Designing a minibinder against a CGCGG family rSAM-modified RiPP protein

This site asks a binder to handle several kinds of chemistry at once: a strand with backbone groups available for hydrogen bonding, a cluster of glutamates, and a sheet surface that mixes hydrophobic and polar side chains. Covering polar groups costs them their water, so the problem is to fit closely while giving them new partners.

The target is a CGCGG family rSAM-modified RiPP protein from Bacilli: MGNWSANLETEEYAADRNLILNDSVEAILETNPGNFVNLAVSEAHGNPDAYLVPFLEERFGTSIRIQFIDQCGCGGYVYRVFRQSAAM

The starting binder has 90 residues: MSEAEVRLLVSRELRELVRELSKLRGERSEGYIRALLPSIEPLSDDTYRISIRLIETDSNGRERIYNVTEDIAAENISEHFWRKLLRRFQ

Predicted complex (target, then binder):
Amino acid sequence: MGNWSANLETEEYAADRNLILNDSVEAILETNPGNFVNLAVSEAHGNPDAYLVPFLEERFGTSIRIQFIDQCGCGGYVYRVFRQSAAM
Amino acid sequence: MSEAEVRLLVSRELRELVRELSKLRGERSEGYIRALLPSIEPLSDDTYRISIRLIETDSNGRERIYNVTEDIAAENISEHFWRKLLRRFQ
Repeated sequence: MGNWSANLETEEYAADRNLILNDSVEAILETNPGNFVNLAVSEAHGNPDAYLVPFLEERFGTSIRIQFIDQCGCGGYVYRVFRQSAAM
Repeated sequence: MSEAEVRLLVSRELRELVRELSKLRGERSEGYIRALLPSIEPLSDDTYRISIRLIETDSNGRERIYNVTEDIAAENISEHFWRKLLRRFQ
């Protein structure tokens, strides 16, 4: 996938934080190196800075960069995850 | 089919809608797209009225909000719903 948006804020994600974790990993793996995916994450489990960001950084290390974009009053949190191209 | 089961199916279809709509709006856009499920209303004969809110946010943070309502039989949700919705945005 090139740049895209993954919707992880529907009710099934609100009911299951592990689903957010697993599907975030899958979304990143589906994203081409050099592209990004926007993760729209359910607010039901609190601020993803506390659980999602550390999890993804541990799982992917320097192969990704995570940018917080926005929290909408009507929805969850939006993170942009850049998947790094391999260095020479 | 229960309302909870229908909501699960619709939620999965909205994921596919956002994925495909992202491709149509352009992969180099600095914006993002979200789809929320405001309501499901049972009508009759295992048919549901499904209302969604689609929110497109551009790079300046400006939102364009679409409220979309579709009637669909539960048996058709898993293969037809995101395609039916996507035609409204092509």

The binder meets the target with its first helix, its first strand and the loop between them. Every effect comes from comparing predicted interfaces, so structures and outcomes alike are computed rather than measured. Each round edits the best binder so far, which I call the reference.

Round 1. For valine 18 to threonine, in the helix, predicted binding improves greatly over the starting design. Valine rests against the target's Ser5 and Asn7, whereas threonine hydrogen bonds to the Ser5 backbone. A hydroxyl on a similarly sized side chain plausibly suits this polar strand better. The binder's loop also gains hydrogen bonds to target Asn3 and Asn35, although binder Arg7 loses its salt bridge to target Glu11. This becomes the reference.

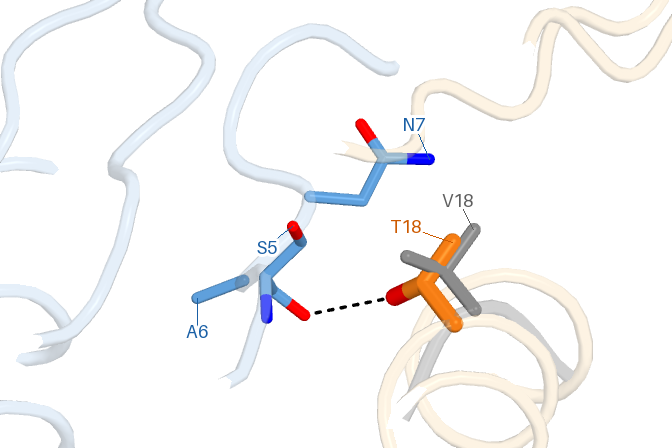
Valine 18 to threonine, with the old side chain gray, the new one orange, and target Ser5, Ala6 and Asn7 blue. Throughout, dashed lines are the polar contacts of just the one model drawn; the discussion ignores those that don't recur across predictions.

Round 2. With the binder's loop glutamate 30 changed to methionine, modelled binding worsens sharply. The backbone hydrogen bond to target Arg80 survives, and methionine adds contact with target Phe36. However, binder Glu27 and Ser29 lose the loop hydrogen bonds just gained, which may outweigh the new packing. The reference stands.

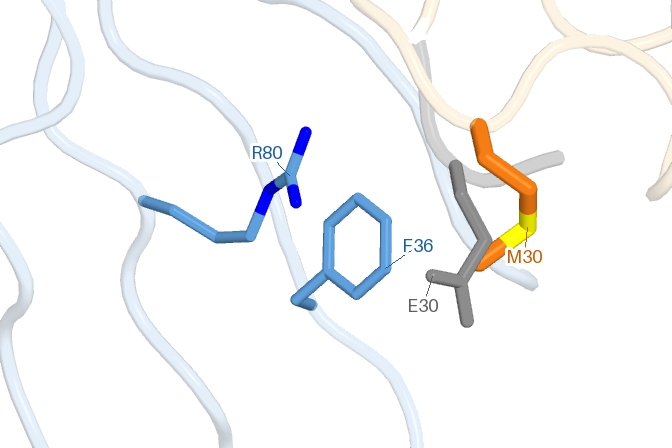
Binder glutamate 30 to methionine, beside target Phe36 and Arg80.

Round 3. Here's my read on leucine 14 to tyrosine, arginine 28 to leucine, arginine 34 to alanine and alanine 35 to glutamine together: probably a large loss in predicted affinity. In the reference, helix residue Leu14 and loop residue Arg28 only graze the target. On the binder's strand, Arg34 pairs with target Glu9 and touches Cys72, while the Ala35 backbone bonds to target Asn7. The variant cannot be placed reliably, so I can't assign blame, and none of it is kept.

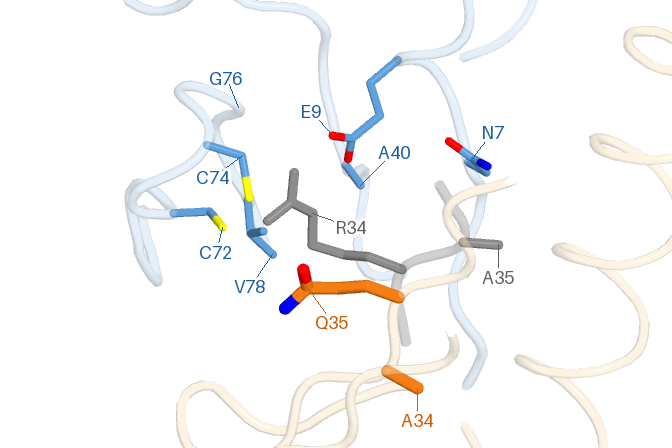
Arginine 34 to alanine and alanine 35 to glutamine, laid onto the reference's pose near target Asn7, Glu9 and Cys72.

Round 4. For leucine 36 to lysine, on the strand, computed binding deteriorates relative to the reference. Leucine simply lies against target Glu9. Lysine forms a salt bridge with it and reaches target Cys74, bonding to its backbone. That looks attractive locally, but binder Arg12 loses its salt bridge to target Glu12, and binder Glu27 its bond to target Asn35. Those losses may tip the balance, and the edit is set aside.

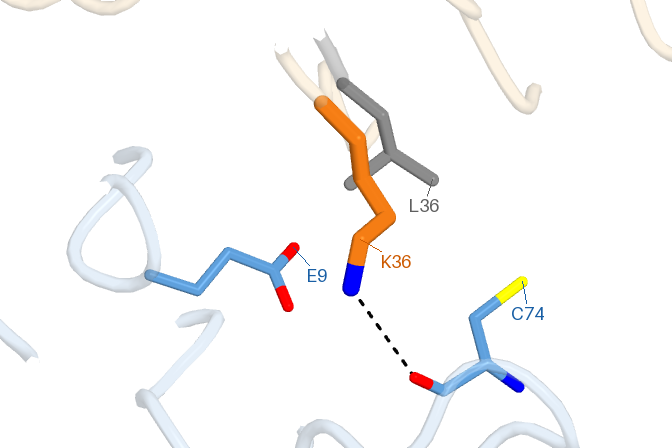
Leucine 36 to lysine, with target Glu9 and Cys74.

Round 5. With arginine 19 to lysine, glutamate 30 to methionine, leucine 36 to lysine and valine 68 to isoleucine, predicted binding improves. On the helix, Lys19 keeps arginine's contact with target Trp4 and its salt bridge to the target's Glu30, and adds target Met1. Binder Met30 reaches target Phe36, and binder Lys36 engages target Glu9 and Cys74. Position 68, on the fourth strand, has no consistent target contact before or after.

Two of these edits were unfavorable alone, but here the loop keeps its hydrogen bonds, which may be why the combination fares differently. No single edit can take the credit, and all four enter the reference.

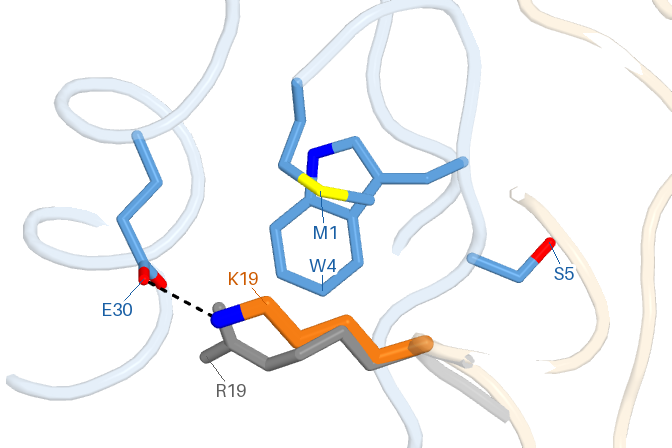
Arginine 19 to lysine, near the target's Met1, Trp4 and Glu30.

Round 6. My read on arginine 34 to alanine by itself: probably a large drop in computed affinity. Arginine reaches from the strand to pair with target Glu9 and lie against Cys72, while alanine only brushes target Glu9 and Ala40. Losing both charge and reach is the likely cost, and new packing elsewhere does not make it up. Arg34 stays.

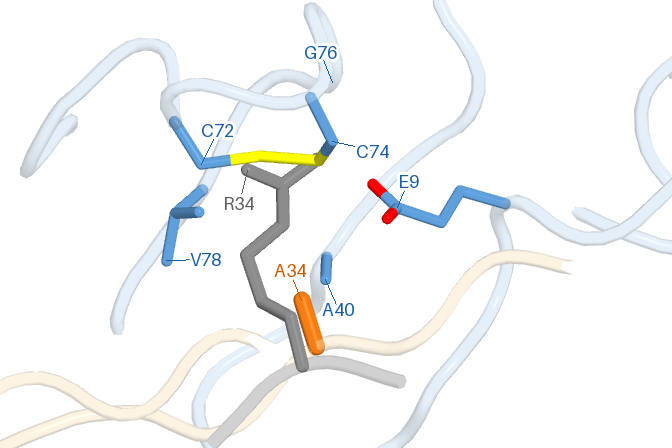
Arginine 34 to alanine, facing target Glu9, Ala40 and Cys72.

Round 7. For lysine 36 to tyrosine, expected binding falls far below the reference. The ring still touches target Cys74 but cannot replace the salt bridge to Glu9, and binder Glu27 loses its bond to target Asn35. Positive charge seems useful here in this background, though round 4 shows that it is no guarantee. Lys36 is retained.

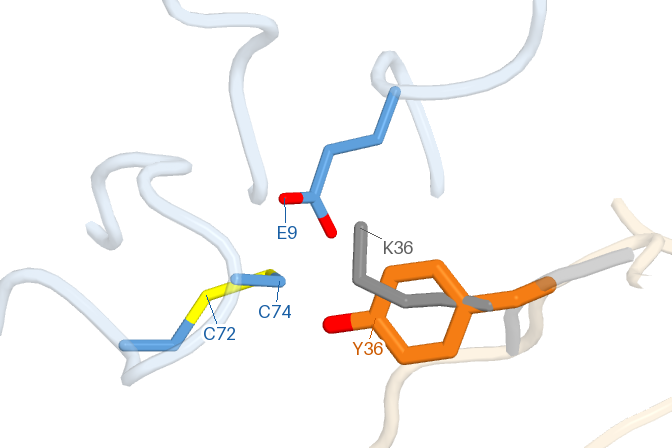
Lysine 36 to tyrosine, beside target Glu9, Cys72 and Cys74.

Round 8. Modelled binding with serine 22 to valine, in the helix, worsens greatly. Serine sits against target Trp4 and hydrogen bonds to the backbone of Ser5. The variant has no dependable pose, so I can only infer that a branched side chain without a hydroxyl fits poorly so near the target's strand. Ser22 stays.

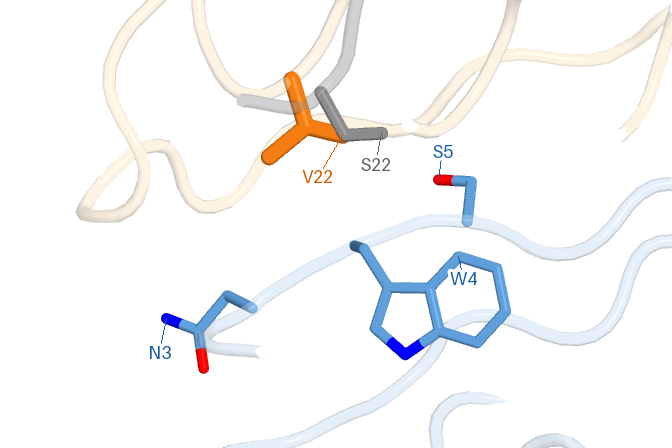
Serine 22 to valine, with target Asn3, Trp4 and Ser5.

Round 9. Here's my read on arginine 7 to lysine: probably no real difference in predicted affinity. Both residues form a salt bridge from early in the helix to target Glu11, although lysine gives up arginine's packing against it. The charge may be what counts at this spot. The reference keeps Arg7.

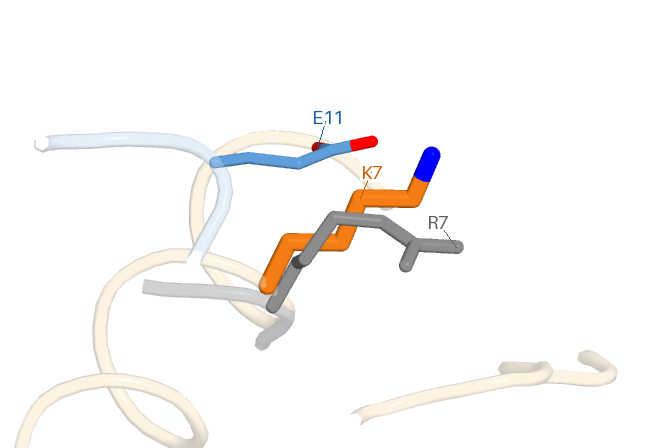
Arginine 7 to lysine, opposite target Glu11.

Round 10. For tyrosine 32 to phenylalanine, on the strand, computed binding deteriorates sharply. Tyrosine covers target Asn38, Ile69 and Val78 and hydrogen bonds to Asp70. The edit removes only the hydroxyl, yet leaves no trustworthy placement of the binder. Perhaps a ring this large needs a polar anchor to sit here, but there are no new contacts to check that against. The edit is dropped.

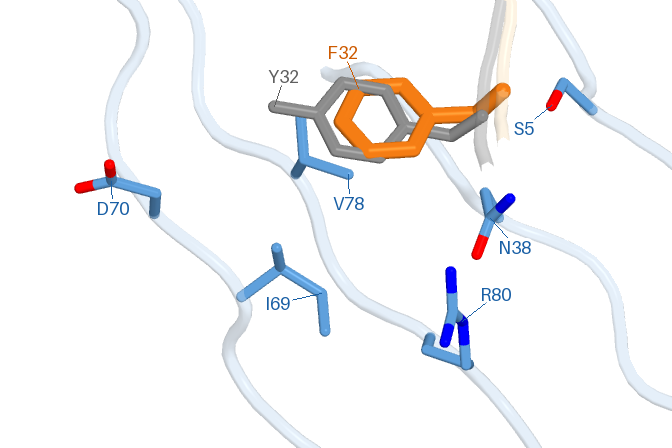
Tyrosine 32 to phenylalanine, among target Asn38, Ile69, Asp70 and Val78.

Round 11. Predicted binding with tyrosine 32 to methionine worsens greatly. Methionine still touches target Asn38, Ile69 and Val78, but the bond to Asp70 goes, as does the one from binder Thr18 to target Ser5. A flexible chain may seat the binder differently even while it keeps the same neighbors. The reference is unchanged.

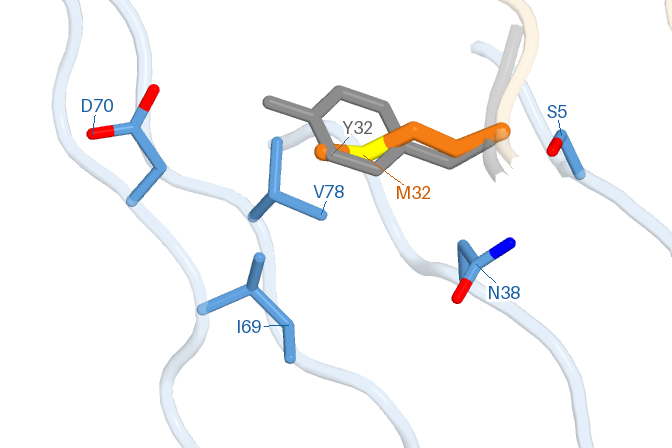
Tyrosine 32 to methionine, with target Ser5, Asn38, Ile69, Asp70 and Val78.

Round 12. My read on tyrosine 32 to isoleucine: probably a gain in modelled affinity. Isoleucine keeps target Asn38 and Val78 while giving up Ile69 and Asp70, so the contacts alone don't explain the result, and the Asp70 bond is evidently dispensable. Beta-branched residues favor strands, and isoleucine may steady this one in a way that phenylalanine and methionine do not. Ile32 joins the reference.

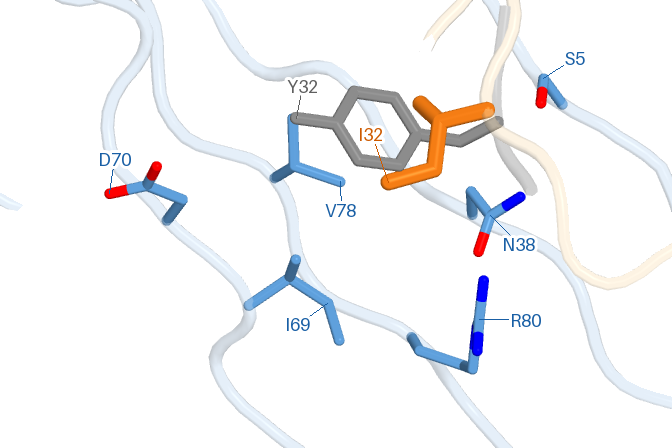
Tyrosine 32 to isoleucine, near target Asn38, Ile69, Asp70 and Val78.

Round 13. For glutamate 27 to asparagine, in the loop, expected binding drops well below the reference, a large loss. Glu27 uses its backbone to bond to target Asn3 and Asn35. Asparagine keeps a bond to Asn3 and touches target Gly2, but loses the backbone-to-backbone pairing with Asn3 and the link to Asn35. The side chain may therefore matter through the shape of the loop. Glu27 stays.

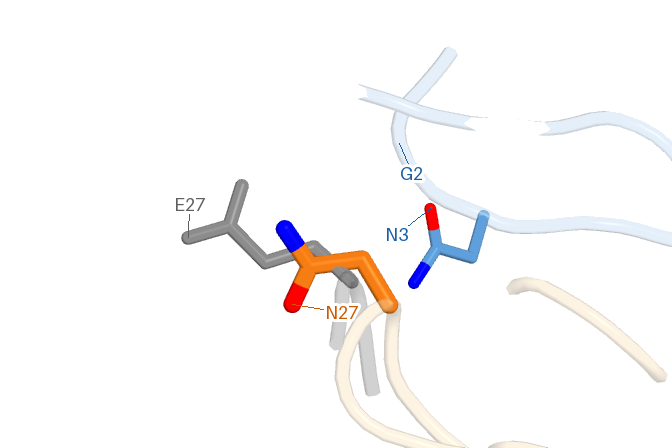
Glutamate 27 to asparagine, beside target Gly2 and Asn3.

Round 14. Computed binding with arginine 34 to lysine worsens sharply. Lysine preserves the salt bridge to target Glu9 and the packing with Ala40, Cys72 and Val78, and even adds Cys74. It lacks the hydrogen bond that arginine makes to the target's Gly75 backbone in the current reference. I infer that the broad guanidinium group serves several partners better than a single amine can. Arg34 is retained.

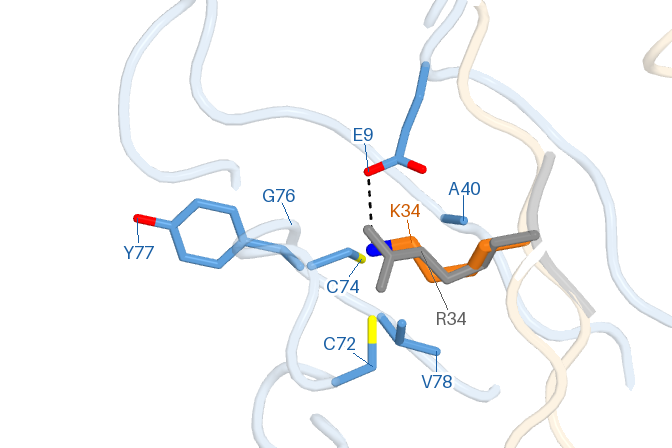
Arginine 34 to lysine, among target Glu9, Ala40, Cys72, Cys74 and Val78.

Round 15. Here's my read on arginine 7 to lysine, serine 11 to arginine, threonine 18 to methionine and serine 22 to methionine, all in the helix: probably a large loss in predicted affinity. Position 11 trades contact with target Thr10 for salt bridges to Glu12 and Asp23, while binder Arg15 loses its bonds to target Glu12 and Tyr13, possibly through competition. Binder Lys7 hardly reaches target Glu11, and neither methionine keeps the hydrogen bond to target Ser5. Any of these could contribute, and the set is discarded.

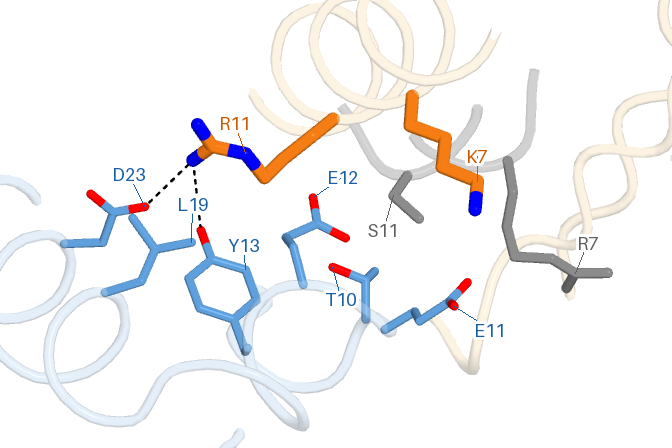
Serine 11 to arginine and arginine 7 to lysine, near target Thr10, Glu11, Glu12 and Asp23.

Round 16. For arginine 12 to lysine, lysine 19 to asparagine, serine 22 to asparagine and arginine 28 to lysine, modelled binding deteriorates greatly. Helix residue Arg12 and loop residue Arg28 are marginal contacts in the reference, whereas binder Lys19 and Ser22 together engage target Met1, Trp4, Ser5 and Glu30. That makes the asparagines my suspects, but no credible pose emerges and neither is tested alone. The reference stands.

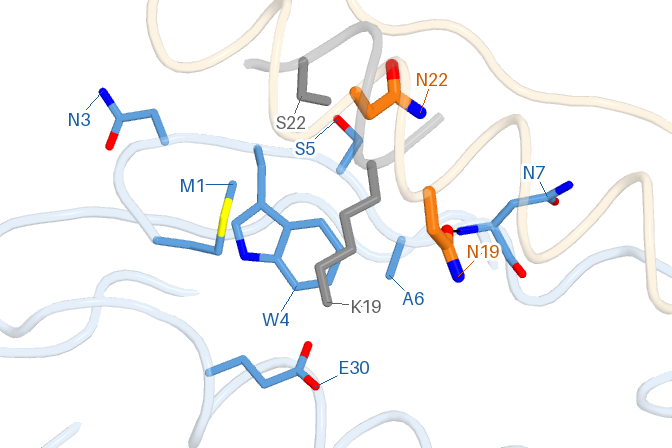
Lysine 19 and serine 22 each changed to asparagine, with target Met1, Trp4, Ser5 and Glu30.

Round 17. Predicted binding with glutamate 27 to aspartate worsens sharply. Aspartate keeps the charge but only skims target Asn3, losing the hydrogen bonds to it and to Asn35. Binder Ser29 lets go of Asn3 as well. Taken with the asparagine result, this suggests that the shorter side chains favor a different loop conformation. The edit is not kept.

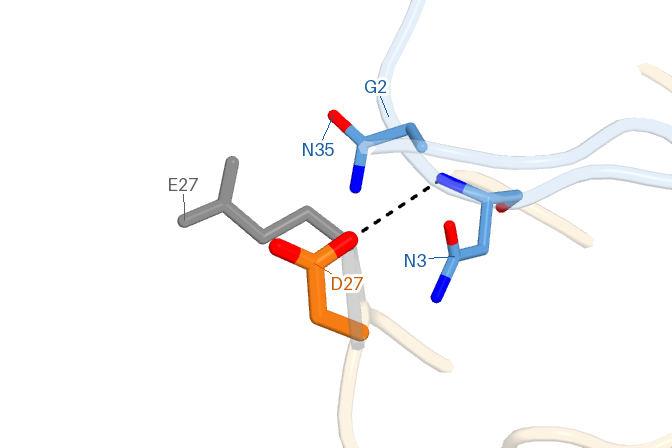
Glutamate 27 to aspartate, with target Gly2, Asn3 and Asn35.

The best design overall is the reference from round 12. It carries Thr18, Lys19, Met30, Ile32, Lys36 and Ile68, has a confidently modelled interface, and is predicted to bind far better than the start.

Its sequence is: MSEAEVRLLVSRELRELTKELSKLRGERSMGIIRAKLPSIEPLSDDTYRISIRLIETDSNGRERIYNITEDIAAENISEHFWRKLLRRFQ

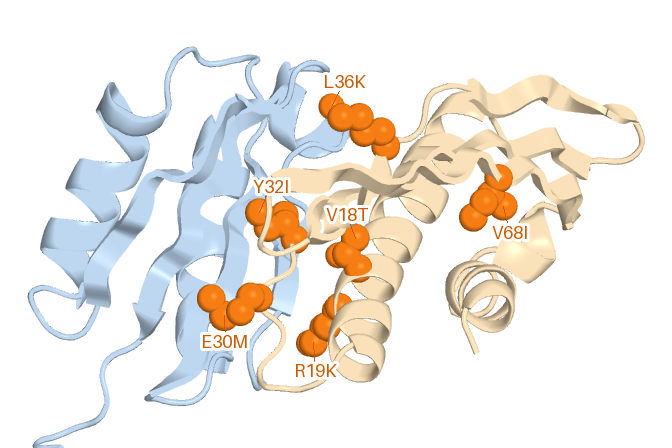
The final complex, with the target pale blue, the binder pale orange, and side chains that differ from the start as orange spheres.

So what does this target want? The predictions favor a binder that satisfies the backbone of its N-terminal strand. Small hydroxyl residues at binder positions 18 and 22 bond to target Ser5, while the backbone at binder positions 33 and 35 bonds to target Ser5 and Asn7. Glutamate is preferred at binder position 27, where the loop meets target Asn3 and Asn35, and isoleucine does best of the residues tried at 32, against target Asn38 and Val78.

Around the target's acidic residues, the predictions favor well-placed positive charge: specifically arginine at binder position 34, either arginine or lysine at 7, and an undisturbed Arg15 facing target Glu12 and Asp23. Binder Lys19, Met30, Lys36 and Ile68 are supported only as a group. The predictions argue against valine at 18 or 22, shorter side chains at 27, phenylalanine or methionine at 32, alanine or lysine at 34, tyrosine at 36, and new contacts that come at the expense of the loop's hydrogen bonds.